# A helical minibinder on a DUF4174 domain

The surface this binder covers runs from the target's greasy N-terminal helix, across a strand and its neighboring loops, to a helix near the C-terminus where charged side chains sit beside a proline and a methionine. The target is a DUF4174 domain-containing protein from *Xaviernesmea oryzae*, and the sequence used may represent just one domain.

Target: MFKSLVAEVLGVGSDPVESGASLRDFEWKYRVIAIFEDDDHVQATEQARRFLADPEDLRSRDLVLLSVGRDHVRALFGAGDALSAEAIRQDLDVAPGFFGLALIGKDGTVKLLIDRLVEPSDIFERIDQMPMRQNEMRH

The binder is a 74-residue miniprotein with three helices.

Starting design: SSFARLLRRYARYGLRPGSRAYRAFDRFDDAYERLMMALHRGDRSPEGRREIRRRLEAASRAYEAARRELARES

Predicted starting complex, target first:
């Protein structure tokens, strides 16, 4: 369960730095919304349209918006085309073929992972309650 | 990354929004984020080390509280 939390936090047994593009490249700079594409793209296309309706809401929260296919990643807002769909799916345990949505914080942790369409305002309201976002907004 | 998988597991199995367990894990996520911010600042002074310790203890308490709420719902 969480018995290794202290070891994880204190960095005991740290591994060498990985090379190549990964979600870790976003840490401390960007939040990530990953849309996992359904096979017919119906839900993924609608979810993307909702987020892209007001790109200032994405930009102001330092969001990157990714569409994750079976074997490719497309950056719909921001950067991320060089990322591996396989690696992301393994990290989040998301099988291809079904719609999914993930929110990854600037600290690299998964804040949300669900299998249904969301209203962007619900995601933005949750982000706005997070400590790092609160700190950013004090300026 | 194993920690991220653990957090994902709880979020994925869908605590109902607004439930006690959901809110407890929201509080843990926030406490963990504060800990990560303190570690990222990297202040090695005695004040900085005390801050990291405080944040670690707070995250641990919030995690245990979330575990208790999850157990209540099962």
């Amino acid at each position: 369960m969480f018995k290794s939390l202290v070891a994880e936090v204190l960095g005991v047994g740290s591994d060498p730095v990985e090379s190549g593009a990964s979600l870790r490249d976003f840490e401390w700079k960007y939040r990530v919304i990953a849309i996992f594409e359904d096979d017919d793209h119906v839900q993924a296309t609608e979810q993307a349209r909702r987020f892209l309706a007001d790109p200032e809401d994405l930009r102001s929260r330092d969001l990157v918006l990714l569409s994750v296919g079976r074997d490719h990643v497309r950056a719909l807002f921001g950067a991320g085309d060089a990322l591996s769909a396989e690696a992301i799916r393994q990290d989040l345990d998301v099988a291809p073929g079904f719609f999914g949505l993930a929110l990854i914080g600037k600290d690299g942790t998964v804040k949300l992972l669900i299998d249904r369409l969301v209203e962007p305002s619900d995601i933005f309201e949750r982000i706005d309650q997070m400590p790092m976002r609160q700190n950013e907004m004090r300026h | 990354s194993s920690f991220a998988r653990l957090l994902r597991r709880y979020a994925r199995y869908g605590l109902r929004p607004g439930s006690r367990a959901y809110r407890a894990f929201d509080r843990f996520d926030d406490a963990y984020e504060r800990l990560m911010m303190a570690l990222h600042r990297g202040d090695r002074s005695p004040e900085g080390r005390r801050e990291i310790r405080r944040r670690l203890e707070a995250a641990s308490r919030a995690y245990e509280a979330a575990r208790r709420e999850l157990a209540r719902e099962s």

All structures and binding outcomes here are computed, not measured.

At the start, the binder's helix 2 makes most of the contacts, stretching from the target's Arg126 past Pro131 to Trp28. Helices 1 and 3 touch the target's N-terminal helix, and helix 1 also reaches the region around Thr109. Substitutions always refer to the binder, and each variant is built from, and compared with, the best design so far.

## The rim of the interface

H40L + S60Y is predicted to be very harmful. The binder's His40 originally rests against the target's Trp28, while Ser60 on helix 3 only grazes the target's Leu5. The variant has no reliable docked arrangement, so its new contacts cannot be read. Leucine may be a poor replacement for a ring beside tryptophan, or tyrosine may be too bulky at position 60.

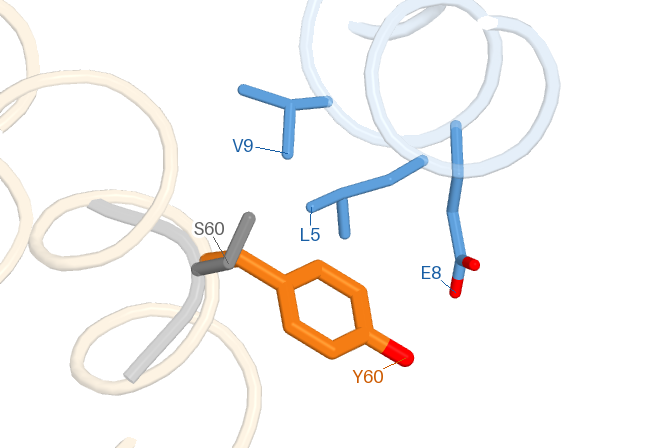
S60Y near the target's Leu5, Glu8 and Val9, with the old side chain in gray, the new one in orange and target residues in blue. Each close-up shows one of several predicted models, with close polar atoms joined by dashes; the description keeps to bonds found in a majority of the models.

With D26E + M37Q, predicted binding is much weaker, and the model cannot place the binder with confidence. The binder's Asp26 forms a salt bridge with the target's Arg126, and its Met37 lies against the target's Pro131, Met132 and Asn135. Glutamate keeps the charge but holds it farther out, while glutamine brings a polar amide to a largely nonpolar patch. Either could be responsible.

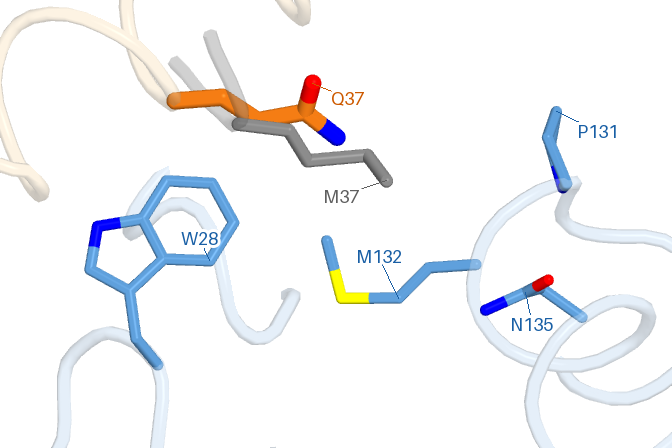
M37Q beside the target's Trp28, Pro131, Met132 and Asn135.

F3Y + H40W gives a large predicted loss. Before the change, the binder's Phe3 nestles against Phe2, Leu5 and Glu8 of the target; afterward, the pose is uncertain. Both substitutions keep an aromatic ring, but one adds a hydroxyl near greasy residues and the other adds bulk beside the target's Trp28.

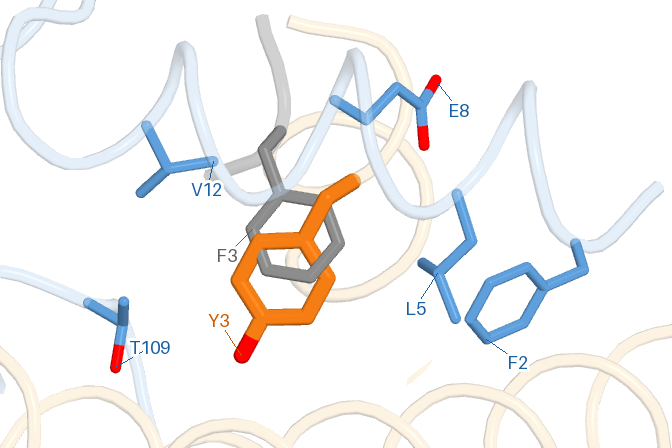
F3Y among the target's Phe2, Leu5, Glu8, Val12 and Thr109.

## Around the target's Pro131

R34H is predicted to be harmless but brings no gain, so it is not kept. Histidine leans on the target's Pro131 just as arginine does, suggesting that this contact does not depend on a long, charged side chain. Elsewhere, the binder's Glu33 settles against the target's Lys111, and its Phe3 loses touch with the target's Glu8.

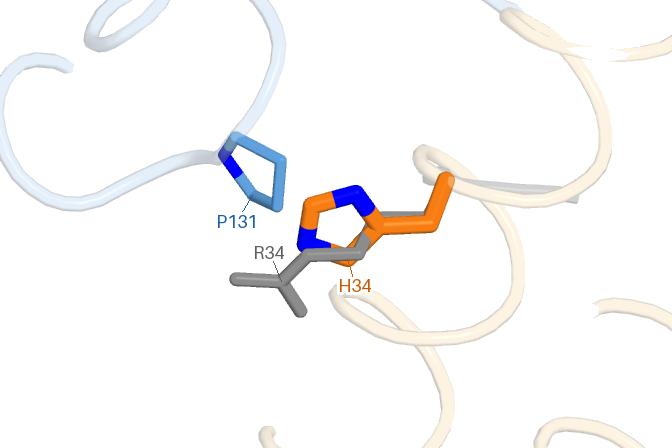
R34H next to the target's Pro131.

The F3R + M37N variant is far less likely to bind, by the model, and has no dependable pose. It swaps two hydrophobic side chains for polar ones, facing the target's Phe2 and Leu5 at position 3 and its Pro131 and Met132 at position 37. Burying polar groups without partners is costly, which could explain trouble at either site.

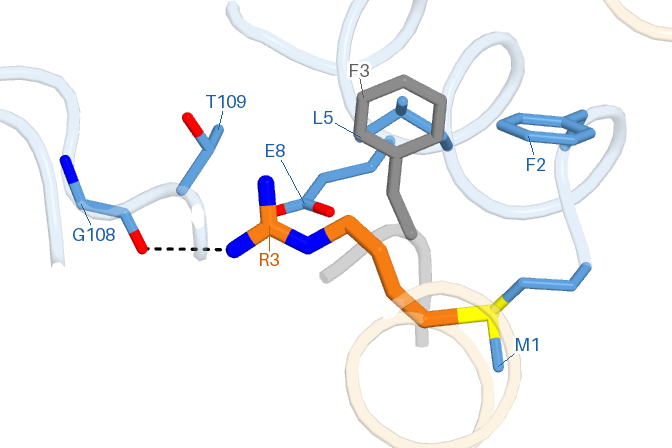
F3R near the target's Met1, Phe2, Leu5, Glu8 and Thr109.

On its own, E33F causes a large predicted loss. The binder's Glu33 forms a salt bridge with the target's Lys111, accepts a hydrogen bond from the backbone of Met132, and lies against Pro131 and Met132. These interactions apparently outweigh its closeness to the target's Asp107, another negative charge. Phenylalanine can supply neither polar interaction, and the model finds no convincing way to dock the variant.

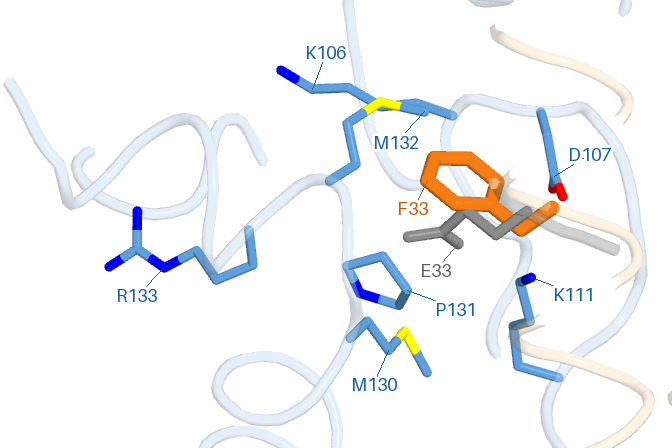
E33F laid onto the earlier pose, near the target's Asp107, Lys111, Pro131 and Met132.

Predicted binding also falls steeply with D30A + H40D, leaving no trustworthy pose. The binder's Asp30 pairs with the target's Arg126 and touches Pro131, and alanine has no charge to maintain that pairing. Meanwhile, aspartate at position 40 offers the target's Trp28 a small charged group in place of a ring. The two effects cannot be separated.

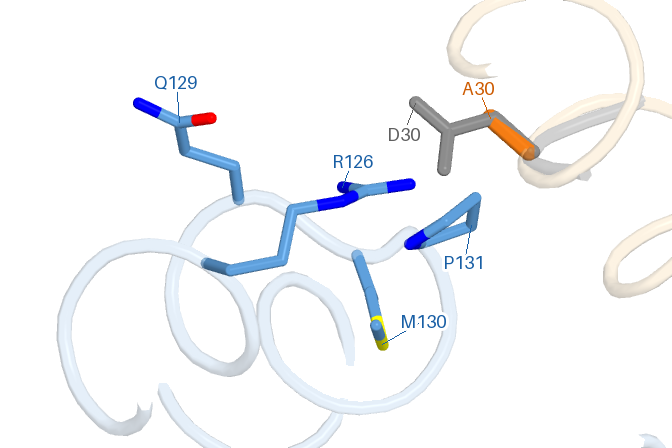
D30A laid onto the earlier pose, beside the target's Arg126, Gln129, Met130 and Pro131.

## Helix 1, its loop and the near end of helix 2

L6P + R34L is a predicted gain and becomes the best design so far. Neither leucine nor proline at position 6 holds a steady target contact here, while the binder's Leu34 takes over arginine's place on the target's Pro131. The pose shifts, and the binder's Phe3, Arg8 and Tyr63 lose contact with the target's Glu8, Val110 and Phe2, respectively.

Leucine is a natural partner for proline's nonpolar ring, and a proline within helix 1 may reshape that helix. The contacts do not show why the variant improves, however, and neither substitution can take the credit alone.

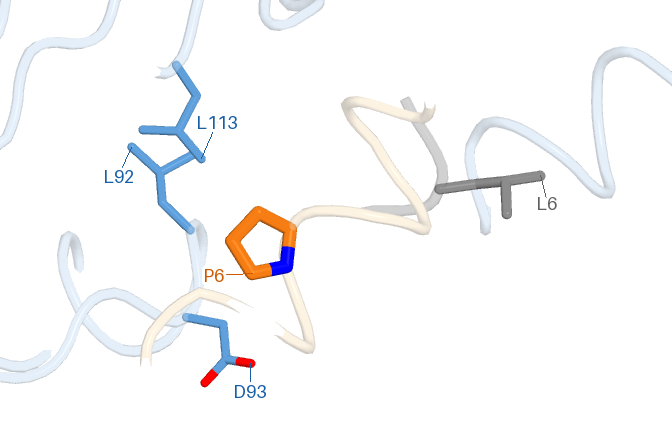
L6P near the target's Leu92, Asp93 and Leu113, with the old binder laid onto the new pose.

D29L + H40D makes the binder much less likely to bind, by the model, which no longer settles on a pose. The binder's Asp29 sits against the target's Lys111, so leucine removes a negative charge from beside a positive one. The contact between the binder's His40 and the target's Trp28 is also disturbed. Every replacement of His40 so far accompanies a large predicted loss, though always with a second substitution.

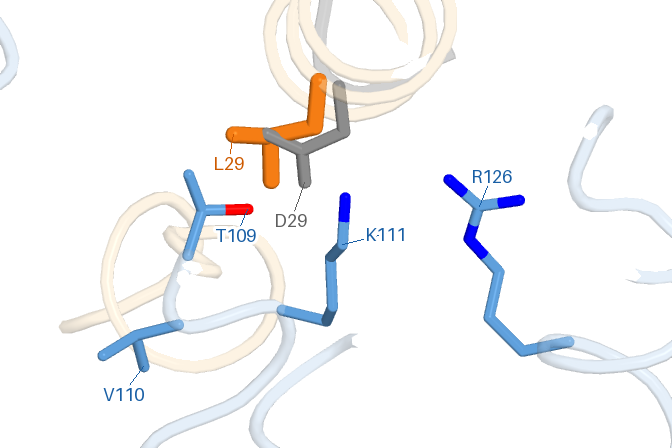
D29L laid onto the earlier pose, near the target's Thr109, Val110, Lys111 and Arg126.

Y13W + F28Y leaves predicted binding about where it was and is set aside. In the binder's loop, Tyr13 only brushes the target's Leu113 and Asp115, whereas the larger tryptophan lies against both and against Ile114. Position 28 goes from no steady contact to skimming the target's Leu5. The pose moves, and the binder's Tyr10 gains a hydrogen bond to the backbone of the target's Lys111. Extra contact does not necessarily improve a prediction.

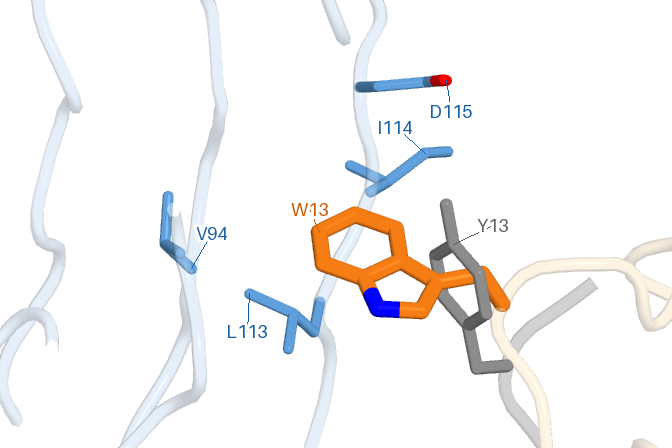
Y13W beside the target's Val94, Leu113, Ile114 and Asp115.

D30R is predicted to be harmful. Arginine at position 30 still touches the target's Pro131 and makes a hydrogen bond to the backbone of Gln129, but the salt bridge to Arg126 is gone. As the pose shifts, the binder's Asp26 also loses its packing and backbone hydrogen bond with that arginine. New contacts from the binder's Met36 and Leu56 to the target's N-terminal helix do not compensate. The likely problem is a positive charge where the target's Arg126 favors a negative one.

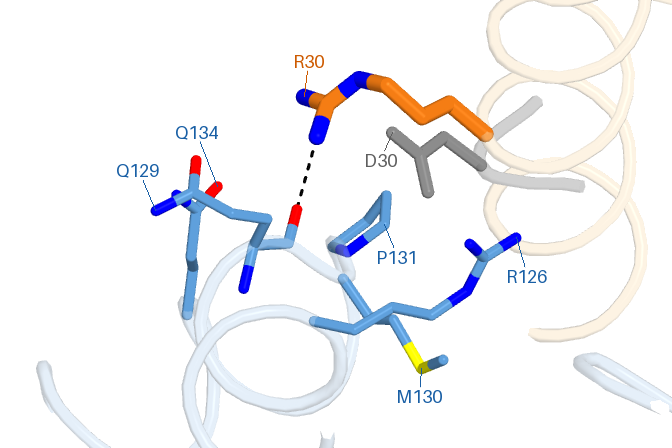
D30R among the target's Arg126, Gln129, Met130, Pro131 and Gln134.

With Y10W + R12D, predicted binding is weaker. These binder loop residues begin with only light contacts, Tyr10 to the target's Val110 and Arg12 to its Lys111. Afterward, tryptophan grazes the target's Arg116 and aspartate has no steady partner.

The pose changes too. The binder's Pro6 and Tyr32 pick up the target's Thr109 and Leu5, while its Glu33 and Met37 slip off Pro131 and Asn135. The loop changes may therefore act by unsettling helix 2.

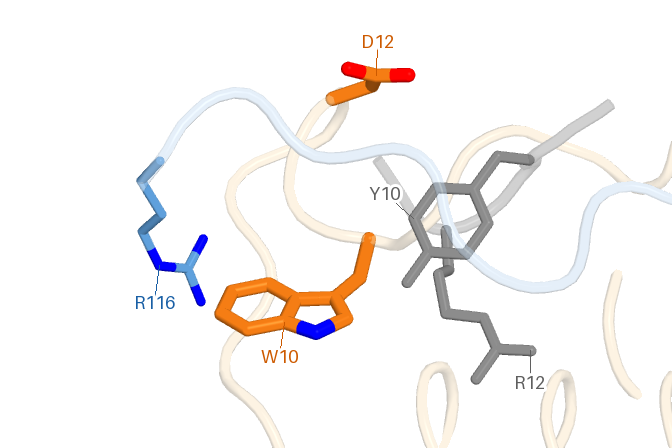
Y10W + R12D near the target's Arg116, with the old binder laid onto the new pose.

## The middle of helix 2

Y32N is predicted to be helpful, and it joins L6P + R34L in the best design so far. The binder's Tyr32 lies on the target's Asp107 and Thr109, but the smaller asparagine touches Leu10 instead. In the shifted pose, the binder's Leu7 gains the target's Leu113, and its Met37 leaves Asn135. Asparagine is no obvious partner for leucine, so the benefit may come from removing a bulky ring and letting the binder seat differently.

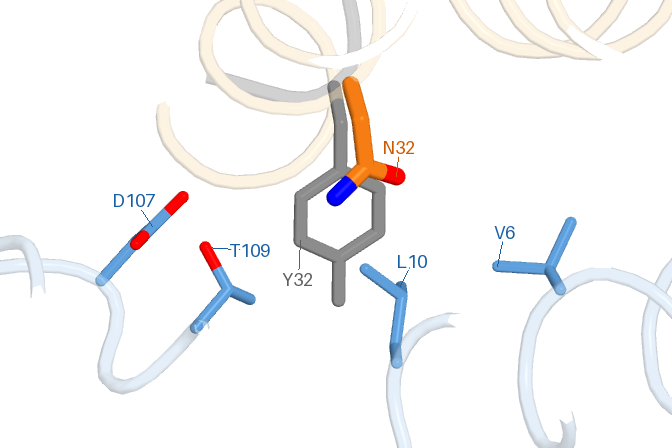
Y32N near the target's Val6, Leu10, Asp107 and Thr109.

E33F + S60D brings a large predicted loss, with no credible pose. The binder's Ser60 has no steady target contact at this stage, whereas Glu33 still links the target's Lys111 to the backbone of Met132. The earlier result for E33F alone suggests that it is enough to explain the loss, so little is learned about position 60.

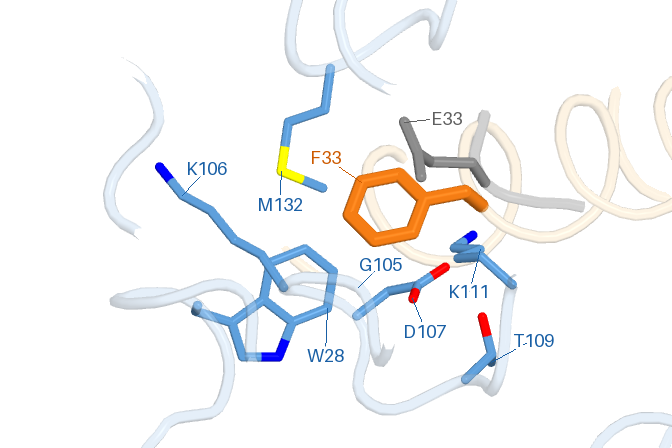
E33F laid onto the earlier pose, near the target's Trp28, Asp107, Thr109, Lys111 and Met132.

The model rates E33Y far less likely to bind and cannot dock it reliably. Tyrosine's hydroxyl can form hydrogen bonds, but it sits at the tip of a large ring and cannot replace glutamate's charge opposite the target's Lys111. Both aromatic replacements point toward a site suited to a slender, acidic side chain.

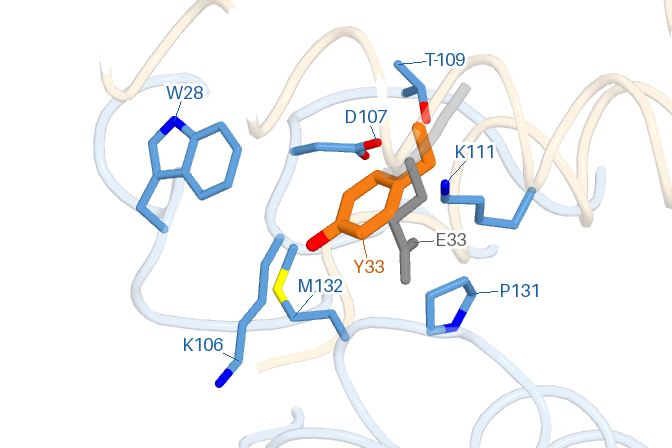
E33Y laid onto the earlier pose, beside the target's Asp107, Lys111, Pro131 and Met132.

D30R, now in the design carrying Asn32, makes predicted binding much weaker. Arginine keeps the contact with the target's Pro131 and again gives up the salt bridge to Arg126. In the altered pose, the binder's Tyr22 and Asp29 engage that arginine, and its Glu33 touches the target's Met130. However, the binder's Asp26 loses its backbone hydrogen bond to Arg126, and its Leu7 and Tyr10 leave the target's Leu113 and Val110. Recruiting other partners for Arg126 apparently cannot make up for the charge reversal.

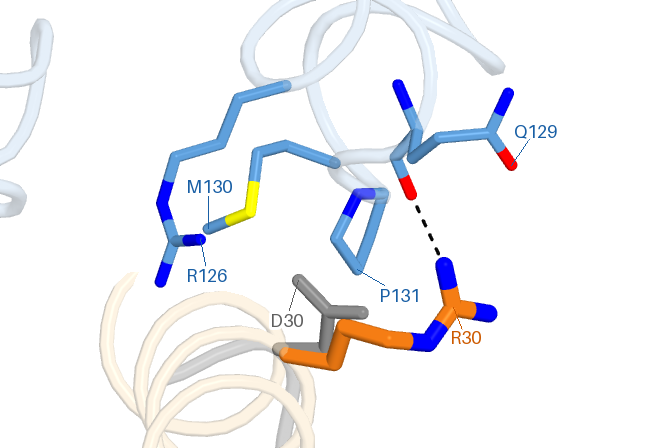
D30R beside the target's Arg126, Gln129, Met130 and Pro131.

## Helix 3 and the target's N-terminal helix

L56I makes no appreciable difference to predicted binding and is not carried forward. The binder's Leu56 has no steady target contact in this design, while isoleucine reaches the target's Phe2. The pairing is chemically reasonable, but a contact so near the end of the target chain may be worth little.

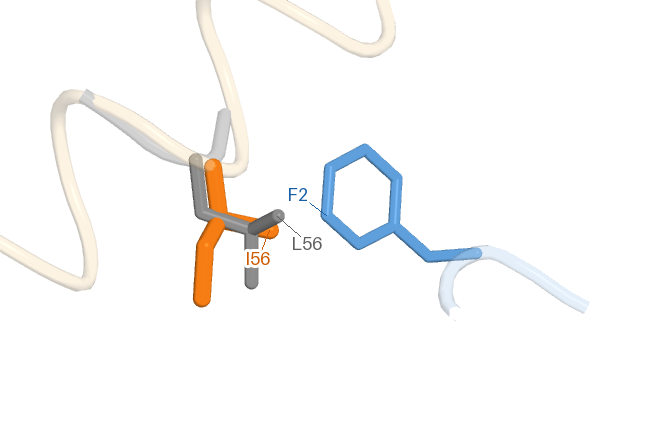
L56I next to the target's Phe2.

Y63F is a predicted loss. The binder's Tyr63 rests on the target's Val9; without the hydroxyl, the ring lies on Leu5 and Val6 instead. The pose shifts, and the binder's Leu7 and Tyr10 lose the target's Leu113 and Val110. Phenylalanine suits its greasy new neighbors, so the cost may lie in the contacts surrendered elsewhere.

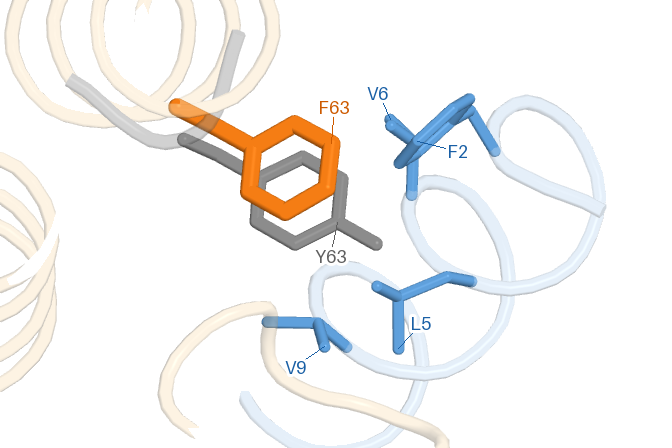
Y63F among the target's Phe2, Leu5, Val6 and Val9.

## The interface as a whole

The best design overall carries L6P + Y32N + R34L. By the model, it is far more likely to bind than the starting design, and its interface is predicted with confidence.

Final design: SSFARPLRRYARYGLRPGSRAYRAFDRFDDANELLMMALHRGDRSPEGRREIRRRLEAASRAYEAARRELARES

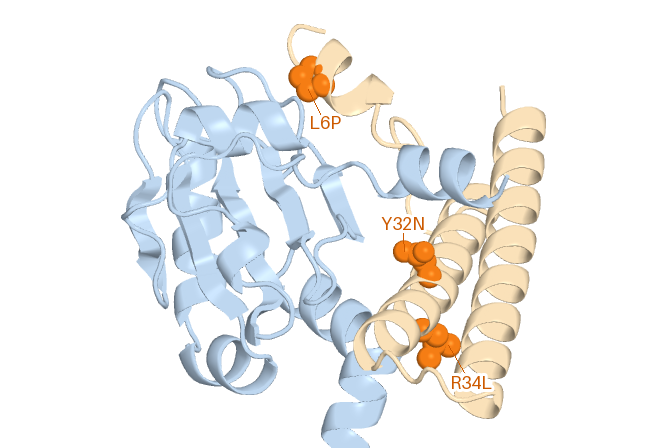
The whole final complex, with the target in pale blue, the binder in pale orange and side chains that differ from the start as orange spheres.

The predictions favor a binder anchored through acidic side chains on helix 2. The clearest cases are Glu33, which meets the target's Lys111 and the backbone of Met132, and Asp30, which pairs with the target's Arg126. The binder's Asp26 also engages that arginine, though it is never changed alone.

Around these anchors, the favored design is mostly hydrophobic or aromatic. Its Leu34 covers the target's Pro131, although arginine and histidine also fit there. Its Met37 lies on Met132, and its Met36 and His40 lie on Trp28. Keeping Met37 and His40 is prudent, but the evidence comes only from paired substitutions.

Away from that patch, the binder's Pro6 meets the target's Val94, its Leu7 meets Leu113, and its Tyr10 lies along Val110, Leu112 and Leu113 while hydrogen bonding to the backbone of Lys111. Its Phe28 and Tyr63 share the target's Val9. Position 32, beside the target's Leu10, does better in the predictions with a small asparagine than with tyrosine.

The predictions argue against an aromatic ring at binder position 33, a positive charge at position 30 and removal of the hydroxyl from Tyr63. They also give little reward for added contacts at the rim, and disfavor those that come at the expense of the anchors on helix 2 or the hold on the target's strand.